Side-chain choices for a minibinder against an IrrE N-terminal-like domain

An exposed strand edge beside a group of helices poses a double problem: a binder must match the strand's backbone hydrogen bonds while fitting side chains against a partly oily, partly polar surface. Here the site belonged to an IrrE N-terminal-like domain-containing protein. All structures and binding changes were computed, not measured in the lab.

Target sequence: MDSAFIHQAANELVQTAGTRNIKQIARSCSLDISETSRIKDMLGLLSLYFDKPLILINRQLDKQTKQMVCGYALGHYLEHQLLMDLHTLNKFLTIKDKHILLYEHNAFTSHLMLDSDEVYQMTKRGLDAGQISAAKRIHLNLVLVKLLELHHLGYDLRHYHAQHHAFIKQFNLPAHFQFDSIAAI

Starting binder, 63 residues: ITLEEFIDSDIEVNVSLARSDHETTFFIRDPDGNPQLILFRPTEAVADLTNPTGDELREKLRS

Folding the sequences together gives this model.
Amino acid sequence: MDSAFIHQAANELVQTAGTRNIKQIARSCSLDISETSRIKDMLGLLSLYFDKPLILINRQLDKQTKQMVCGYALGHYLEHQLLMDLHTLNKFLTIKDKHILLYEHNAFTSHLMLDSDEVYQMTKRGLDAGQISAAKRIHLNLVLVKLLELHHLGYDLRHYHAQHHAFIKQFNLPAHFQFDSIAAI
Amino acid sequence: ITLEEFIDSDIEVNVSLARSDHETTFFIRDPDGNPQLILFRPTEAVADLTNPTGDELREKLRS
């Protein structure tokens, strides 16, 4: 349910922007994006100063982490603008498992940056998550989420040998959303 | 509000957070609940904060 909606929303944004480059996608939304060395011990921020959104990213992060943080900030901004106001989001966080919400932001970012059919074909060629991450130059954590999302979207991943990863485990997903449920059938 | 405005003032805010093993996201709202600032921090850097007040978060950011 949520995977299909998130996937469609991400792909519509990519289609409008004409790219999967996360900074270019954010610029297509009229967001101001900068890197700075003036934020300490932070990954980045989204400021809604006078309803003019600004994304600041810590310049010292490696490239793949910068992309991930930019995707997170963009996802929060778009969720605020399109899906829910923050008051409704507060009620949502009170009711919904916060691990599921955090997963959904990672899923959104993975769908922005990675094409589903391309990643699927890479798995058919025998590439694992680390090899896909290296080939696409995308953070391993986003590739892991993307692969799990392909399962949720109905891609046939029975050929793929999923490895247990602490990053995926932290989301406490229901068993029917995990790769291991396919193997058990 | 801006990050500098938040840090350098006594402005009353409400803070909530969502935490994963790798990142912690802080949501900073005015007293009416309107969103003003969202911060992304490494979880290990802020693991000691669980339900911070605005002043507690300011203190952490100033250090």
């Amino acid at each position: 349910m949520d995977s299909a909606f998130i996937h469609q929303a991400a792909n519509e944004l990519v289609q409008t922007a004409g790219t999967r480059n996360i900074k270019q996608i954010a610029r297509s939304c009229s967001l101001d994006i900068s890197e700075t060395s003036r934020i300490k011990d932070m990954l980045g921020l989204l400021s809604l100063y006078f309803d003019k959104p600004l994304i600041l990213i810590n310049r010292q992060l490696d490239k793949q982490t910068k992309q991930m943080v930019c995707g997170y900030a963009l996802g929060h901004y778009l969720e605020h603008q399109l899906l829910m106001d923050l008051h409704t989001l507060n009620k949502f966080l009170t009711i919904k498992d916060k691990h599921i919400l955090l997963y959904e932001h990672n899923a959104f970012t993975s769908h922005l940056m990675l094409d589903s059919d391309e990643v699927y074909q890479m798995t058919k060629r025998g590439l694992d998550a680390g090899q896909i991450s290296a080939a696409k130059r995308i953070h391993l954590n986003l590739v892991l989420v993307k692969l799990l999302e392909l399962h949720h979207l109905g891609y046939d991943l029975r050929h793929y040998h999923a490895q247990h990863h602490a990053f995926i485990k932290q989301f406490n997903l229901p068993a029917h959303f995990q790769f291991d449920s396919i193997a058990a059938i | 509000i801006t990050l500098e405005e938040f840090i350098d003032s006594d402005i009353e805010v409400n803070v909530s957070l969502a935490r994963s093993d790798h990142e912690t996201t802080f949501f900073i709202r005015d007293p009416d609940g309107n969103p003003q600032l969202i911060l992304f921090r490494p979880t290990e850097a802020v693991a000691d904060l669980t339900n911070p007040t605005g002043d507690e978060l300011r203190e952490k950011l100033r250090s």

The binder's third strand paired with the target strand around L43 to S47. Each mutant was compared with the reference, the best design up to that point. Residues belong to the binder unless marked as the target's.

The binder bearing T2I and G33R was predicted to stick less well than the starting reference. Loop residue T2 had rested against target Y49, while G33, in another loop, had no lasting contact. The mutant could not be placed reliably, so either the altered packing or the loss of a flexible glycine may have mattered.

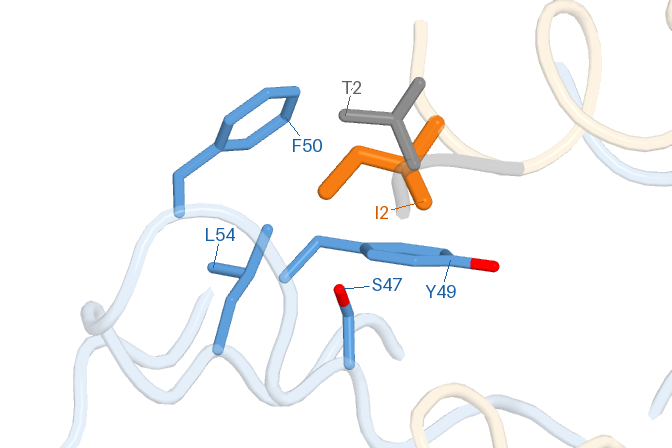
T2I is shown with the old side chain gray, the new one orange, and target residues, including S47 and Y49, blue. The close-ups each come from a single predicted structure, whose polar contacts are dashed; the text counts only contacts that most of the models share.

Relative to the reference, L37A with F40Q made a far poorer predicted binder, with no dependable pose. On the third strand, L37 had touched target S47, while F40 had paired its backbone with target L43 and G44 and nestled against target L45, Y72, A73 and H76. Both mutations removed nonpolar surface, a likely cost.

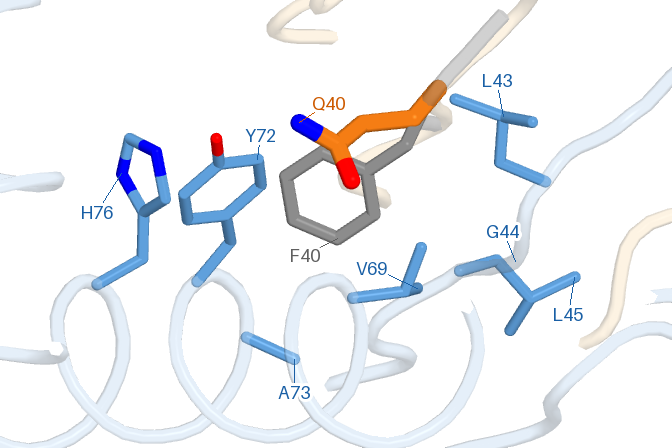
F40Q is overlaid on the reference pose near target L43, Y72 and H76.

R29M with Q36A appeared, in the modelling, to render the binder less potent. Methionine could not replace the hydrogen bond from second-strand R29 to target N90. Q36 had bonded to target L48 through its backbone, which alanine could also do, although it favors strands less. The new contacts were uncertain.

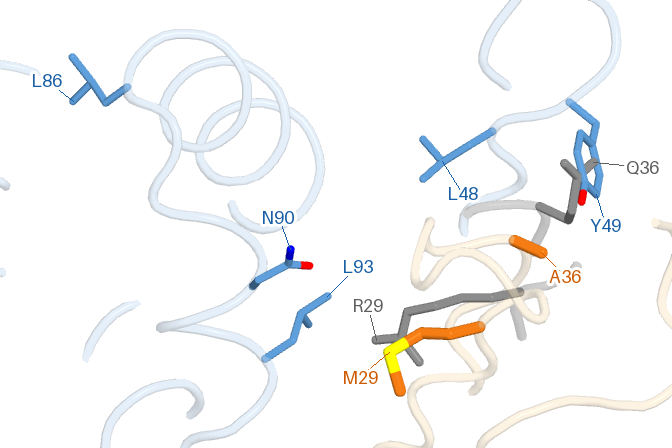
Q36A and R29M appear with target L48, L86 and N90.

The predicted grip of the H22Y and F40E mutant loosened greatly, and its position was unclear. Loop residue H22 had leaned on target F167. Putting a charge in the largely nonpolar niche of F40 was plausibly the greater problem, though the mutations were not separated.

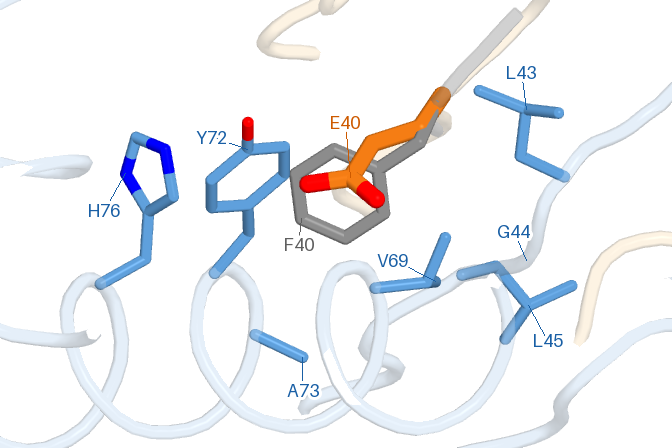
F40E is laid onto the reference pose beside target L45, Y72 and A73.

The G33E and L37Y mutant was expected to bind less tightly than the reference. Tyrosine may have fitted poorly where leucine met target S47, or the loop may have needed its glycine. Without a trustworthy pose, neither explanation could be checked.

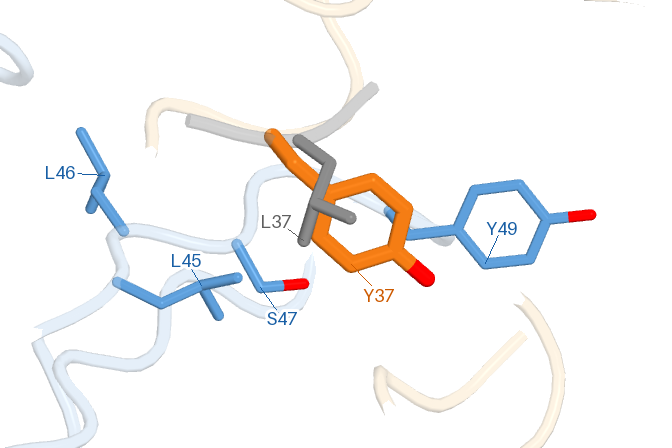
L37Y is drawn with target L45, S47 and Y49.

The binder bearing S16N and T25S stuck far worse in the prediction and had no settled placement. First-strand S16 had lacked a stable contact, and second-strand T25 had only grazed target H76, so contacts did not explain the loss. Both replacements favor strands less and may have unsettled the binder's own sheet.

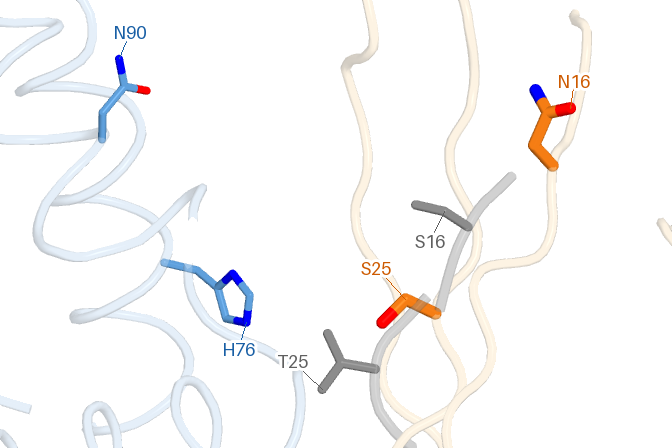
T25S and S16N are shown with target H76 and N90.

Compared with the reference, D21Q with P42I gave a poorer computed binder of uncertain pose. Loop residue D21 had met target Q170 through packing and a backbone hydrogen bond, and P42, on the third strand, had lain against target L43. Isoleucine remained nonpolar but lacked proline's backbone restraint, one possible cause.

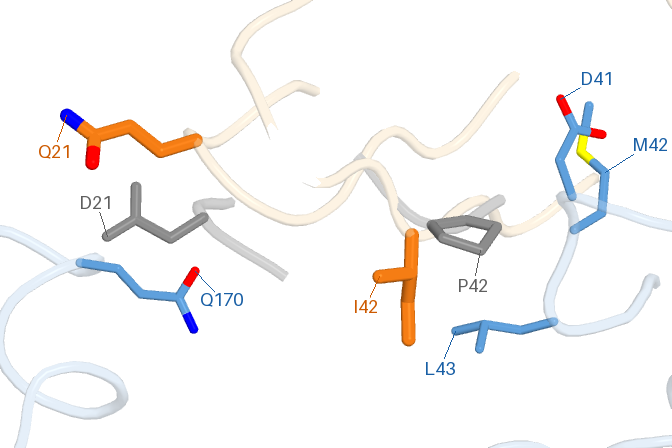
P42I and D21Q appear beside target L43 and Q170.

I38S with L39M was modelled as making the binder less potent, leaving its contacts unresolved. In the middle of the third strand, I38 had pressed against target L46 and H76, and L39 against target L45. Small, polar serine probably could not fill the space isoleucine left.

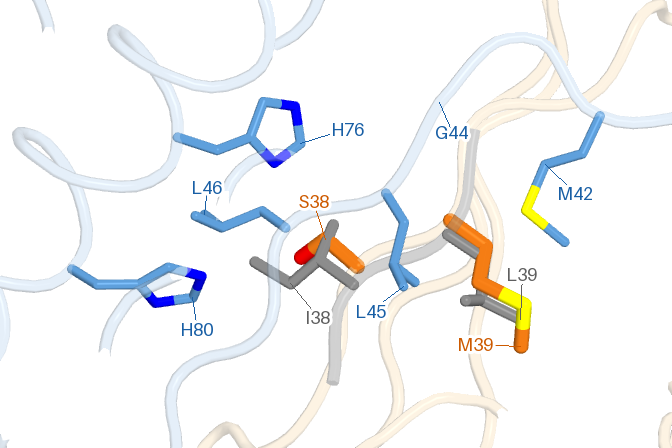
I38S and L39M are drawn among target L45, L46 and H76.

With R19A and L39M, the computed grip loosened sharply and no reliable pose emerged. First-strand R19 had merely brushed target H99 and L102, hardly explaining so large a drop. L39M was shared with the previous mutant, but neither pairing isolated its effect.

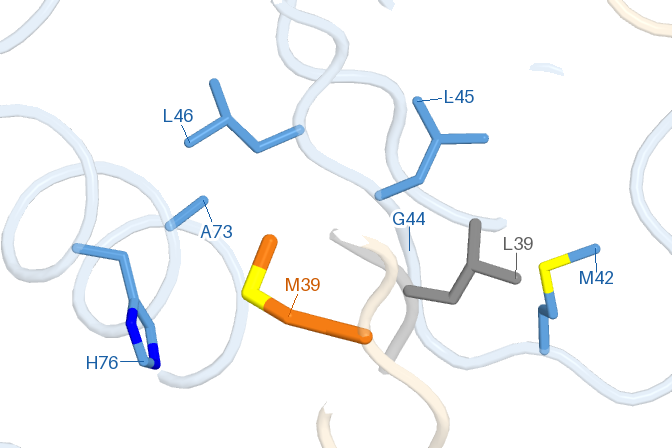
L39M is superimposed on the reference pose near target M42 and L45.

The R29H and F40R mutant was expected to bind far less tightly, and it could not be positioned with confidence. Histidine may have been too short to reach target N90, while arginine brought charge to the phenylalanine's niche. Neutral polar, negative and positive replacements of F40 had all accompanied large losses, suggesting a need for nonpolar bulk.

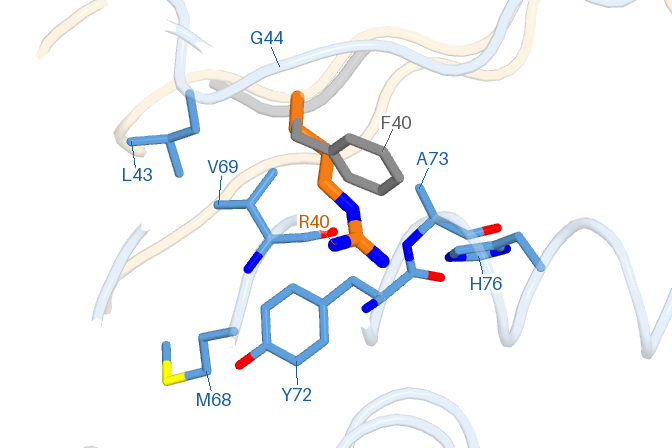
F40R is set onto the reference pose beside target V69, Y72 and H76.

The binder bearing I1M and S20T was predicted to stick better and became the reference. At the chain's tip, M1 kept a backbone hydrogen bond to target S47 and added one with target L48. In the loop where S20 had skimmed target L102 and Q170, T20 settled against target F167, Q170 and F171, perhaps helped by its extra methyl group. Either mutation could have supplied the gain.

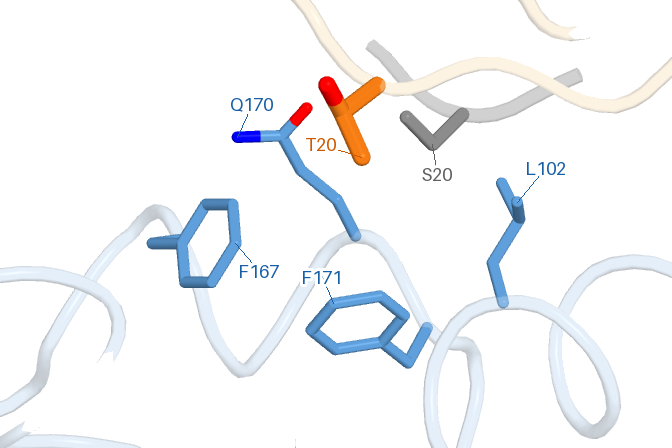
S20T is shown with target L102, F167, Q170 and F171.

Relative to this reference, H22E with E23V made a better predicted binder, and both were kept. E22, like the histidine, touched target N141 only lightly. On the second strand, V23 retained glutamate's contact with target L43, and F40 newly reached target V69. Valine suits strands and leucine neighbors, but these small contact changes left the cause open.

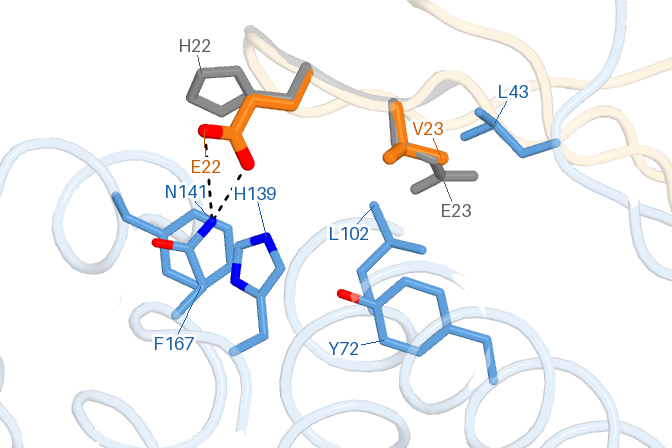
H22E and E23V appear with target L43, N141 and F167.

M1E with R19E rendered the binder far less potent in the modelling. E1 lost the backbone bonds to target S47 and L48 and only grazed target R38 and L56, suggesting that the tip had peeled away. E19 reversed a charge while remaining at the fringe near target H99, and may also have contributed.

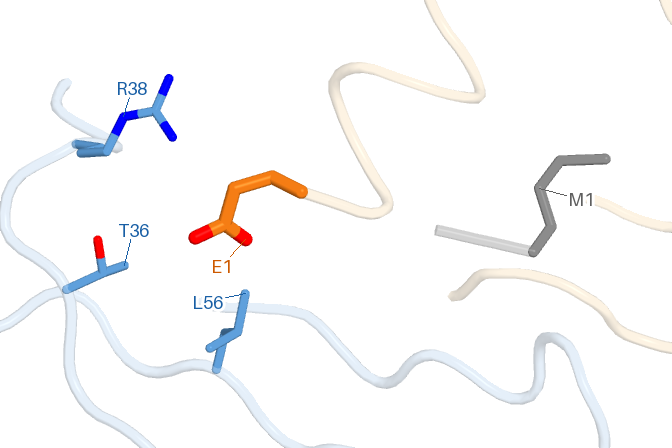
M1E is shown near target R38 and L56, with the old binder laid onto the new pose.

The modelled grip of the Q36W and I38V mutant loosened. The binder shifted, with W36 lying against target S47 and V38 against target M42, and their backbone bonds to target L48 and L46 disappeared. Changing side-chain size had apparently disturbed the strand pairing itself.

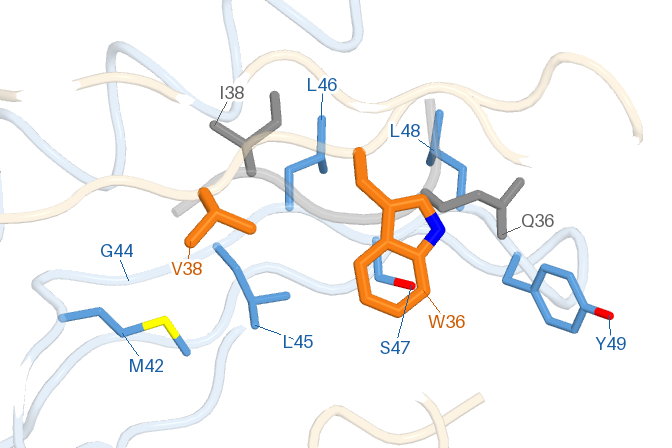
Q36W and I38V appear with target M42, L46, S47 and L48, with the old binder overlaid on the new pose.

The D21N and R41F mutant was expected to bind more tightly and took over as the reference. N21 preserved the contacts with target Q170. On the third strand, F41 gave up arginine's hydrogen bond to the backbone of target D41 but still covered target D41 and M42, while E4 gained a salt bridge with target R38. An aromatic ring suits methionine, which may have helped, as might removing the charge at 21.

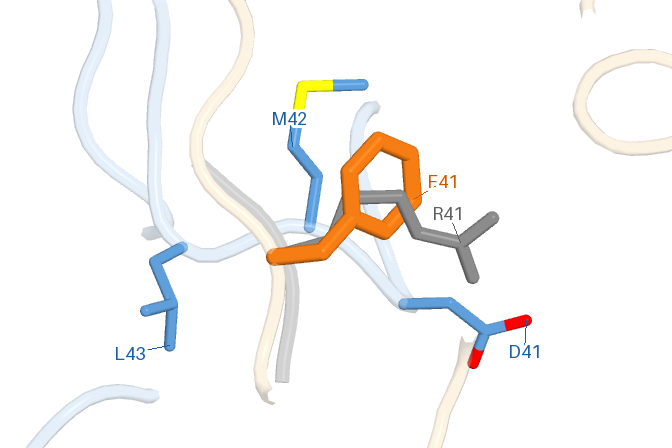
R41F is drawn beside target D41, M42 and L43.

The binder bearing V23E and Q36V was predicted to stick about as well as the reference, which was retained. E23 traded contact with target L43 for packing and a hydrogen bond with target Y72, and V36 kept the backbone bond to target L48. Valine at 23 therefore seemed dispensable, at least alongside Q36V.

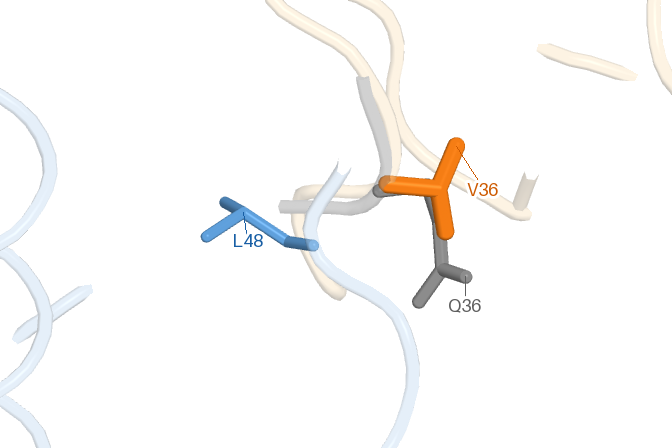
Q36V is shown next to target L48.

Against the reference, A18L with I38K made a far poorer computed binder. First-strand L18 still touched target K98 and L102, and K38 kept isoleucine's contacts while adding a hydrogen bond to target H76. However, L3 lost target M42, and F40 lost target V69. The cost of burying a charge, or crowding by leucine, may have outweighed the new bond.

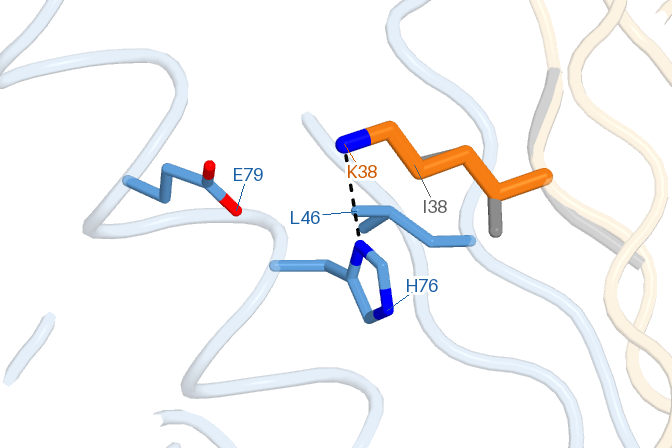
I38K appears with target L46, H76 and E79.

S16E with L17Y left predicted potency about equal, and neither was kept. On the first strand, E16 turned a glancing contact with target K98 into a salt bridge, and Y17 preserved a backbone bond to the same residue. Water competes for charged groups, which may be why the bridge brought no clear benefit.

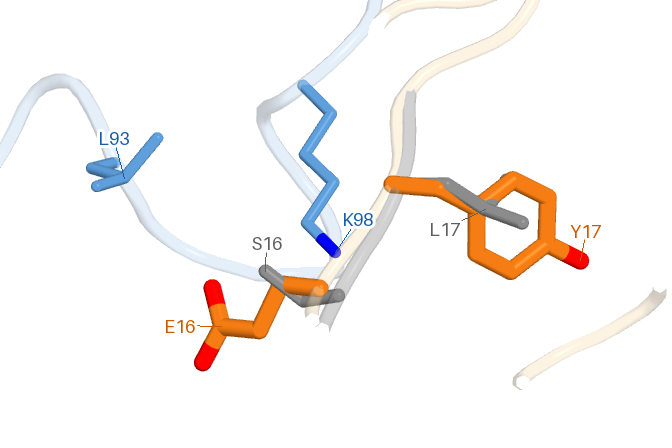
S16E and L17Y are drawn with target L93 and K98.

The best design thus carried I1M, S20T, D21N, H22E, E23V and R41F. It was predicted to bind far better than the start, through a confidently modelled interface.

Final binder: MTLEEFIDSDIEVNVSLARTNEVTTFFIRDPDGNPQLILFFPTEAVADLTNPTGDELREKLRS

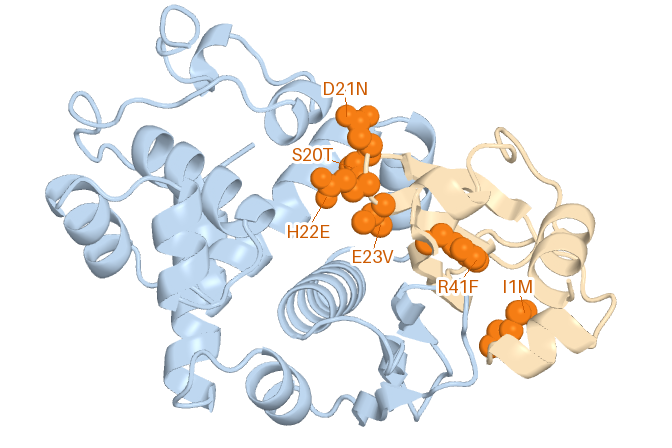
The whole final complex shows the target in pale blue, the binder in pale orange, and side chains differing from the start as orange spheres.

The predictions favored a binder whose third strand paired with the target backbone through positions 36, 38 and 40, with isoleucine at 38 and phenylalanine at 40 packing toward the target's helices. Nonpolar neighbors L37, L39, F41 and P42 completed that surface. Around it, they favored methionine at 1 and T20, N21 and E22 in the loop near target Q170 and N141, while accepting valine or glutamate at 23 and glutamine or valine at 36. They argued against polar or charged side chains at 38 and 40, tryptophan at 36, glutamate at 1, and replacing R19, R29 or G33, although each preference rested on paired mutations. Overall, intact strand pairing and nonpolar fit appeared to count for more than an extra hydrogen bond or salt bridge.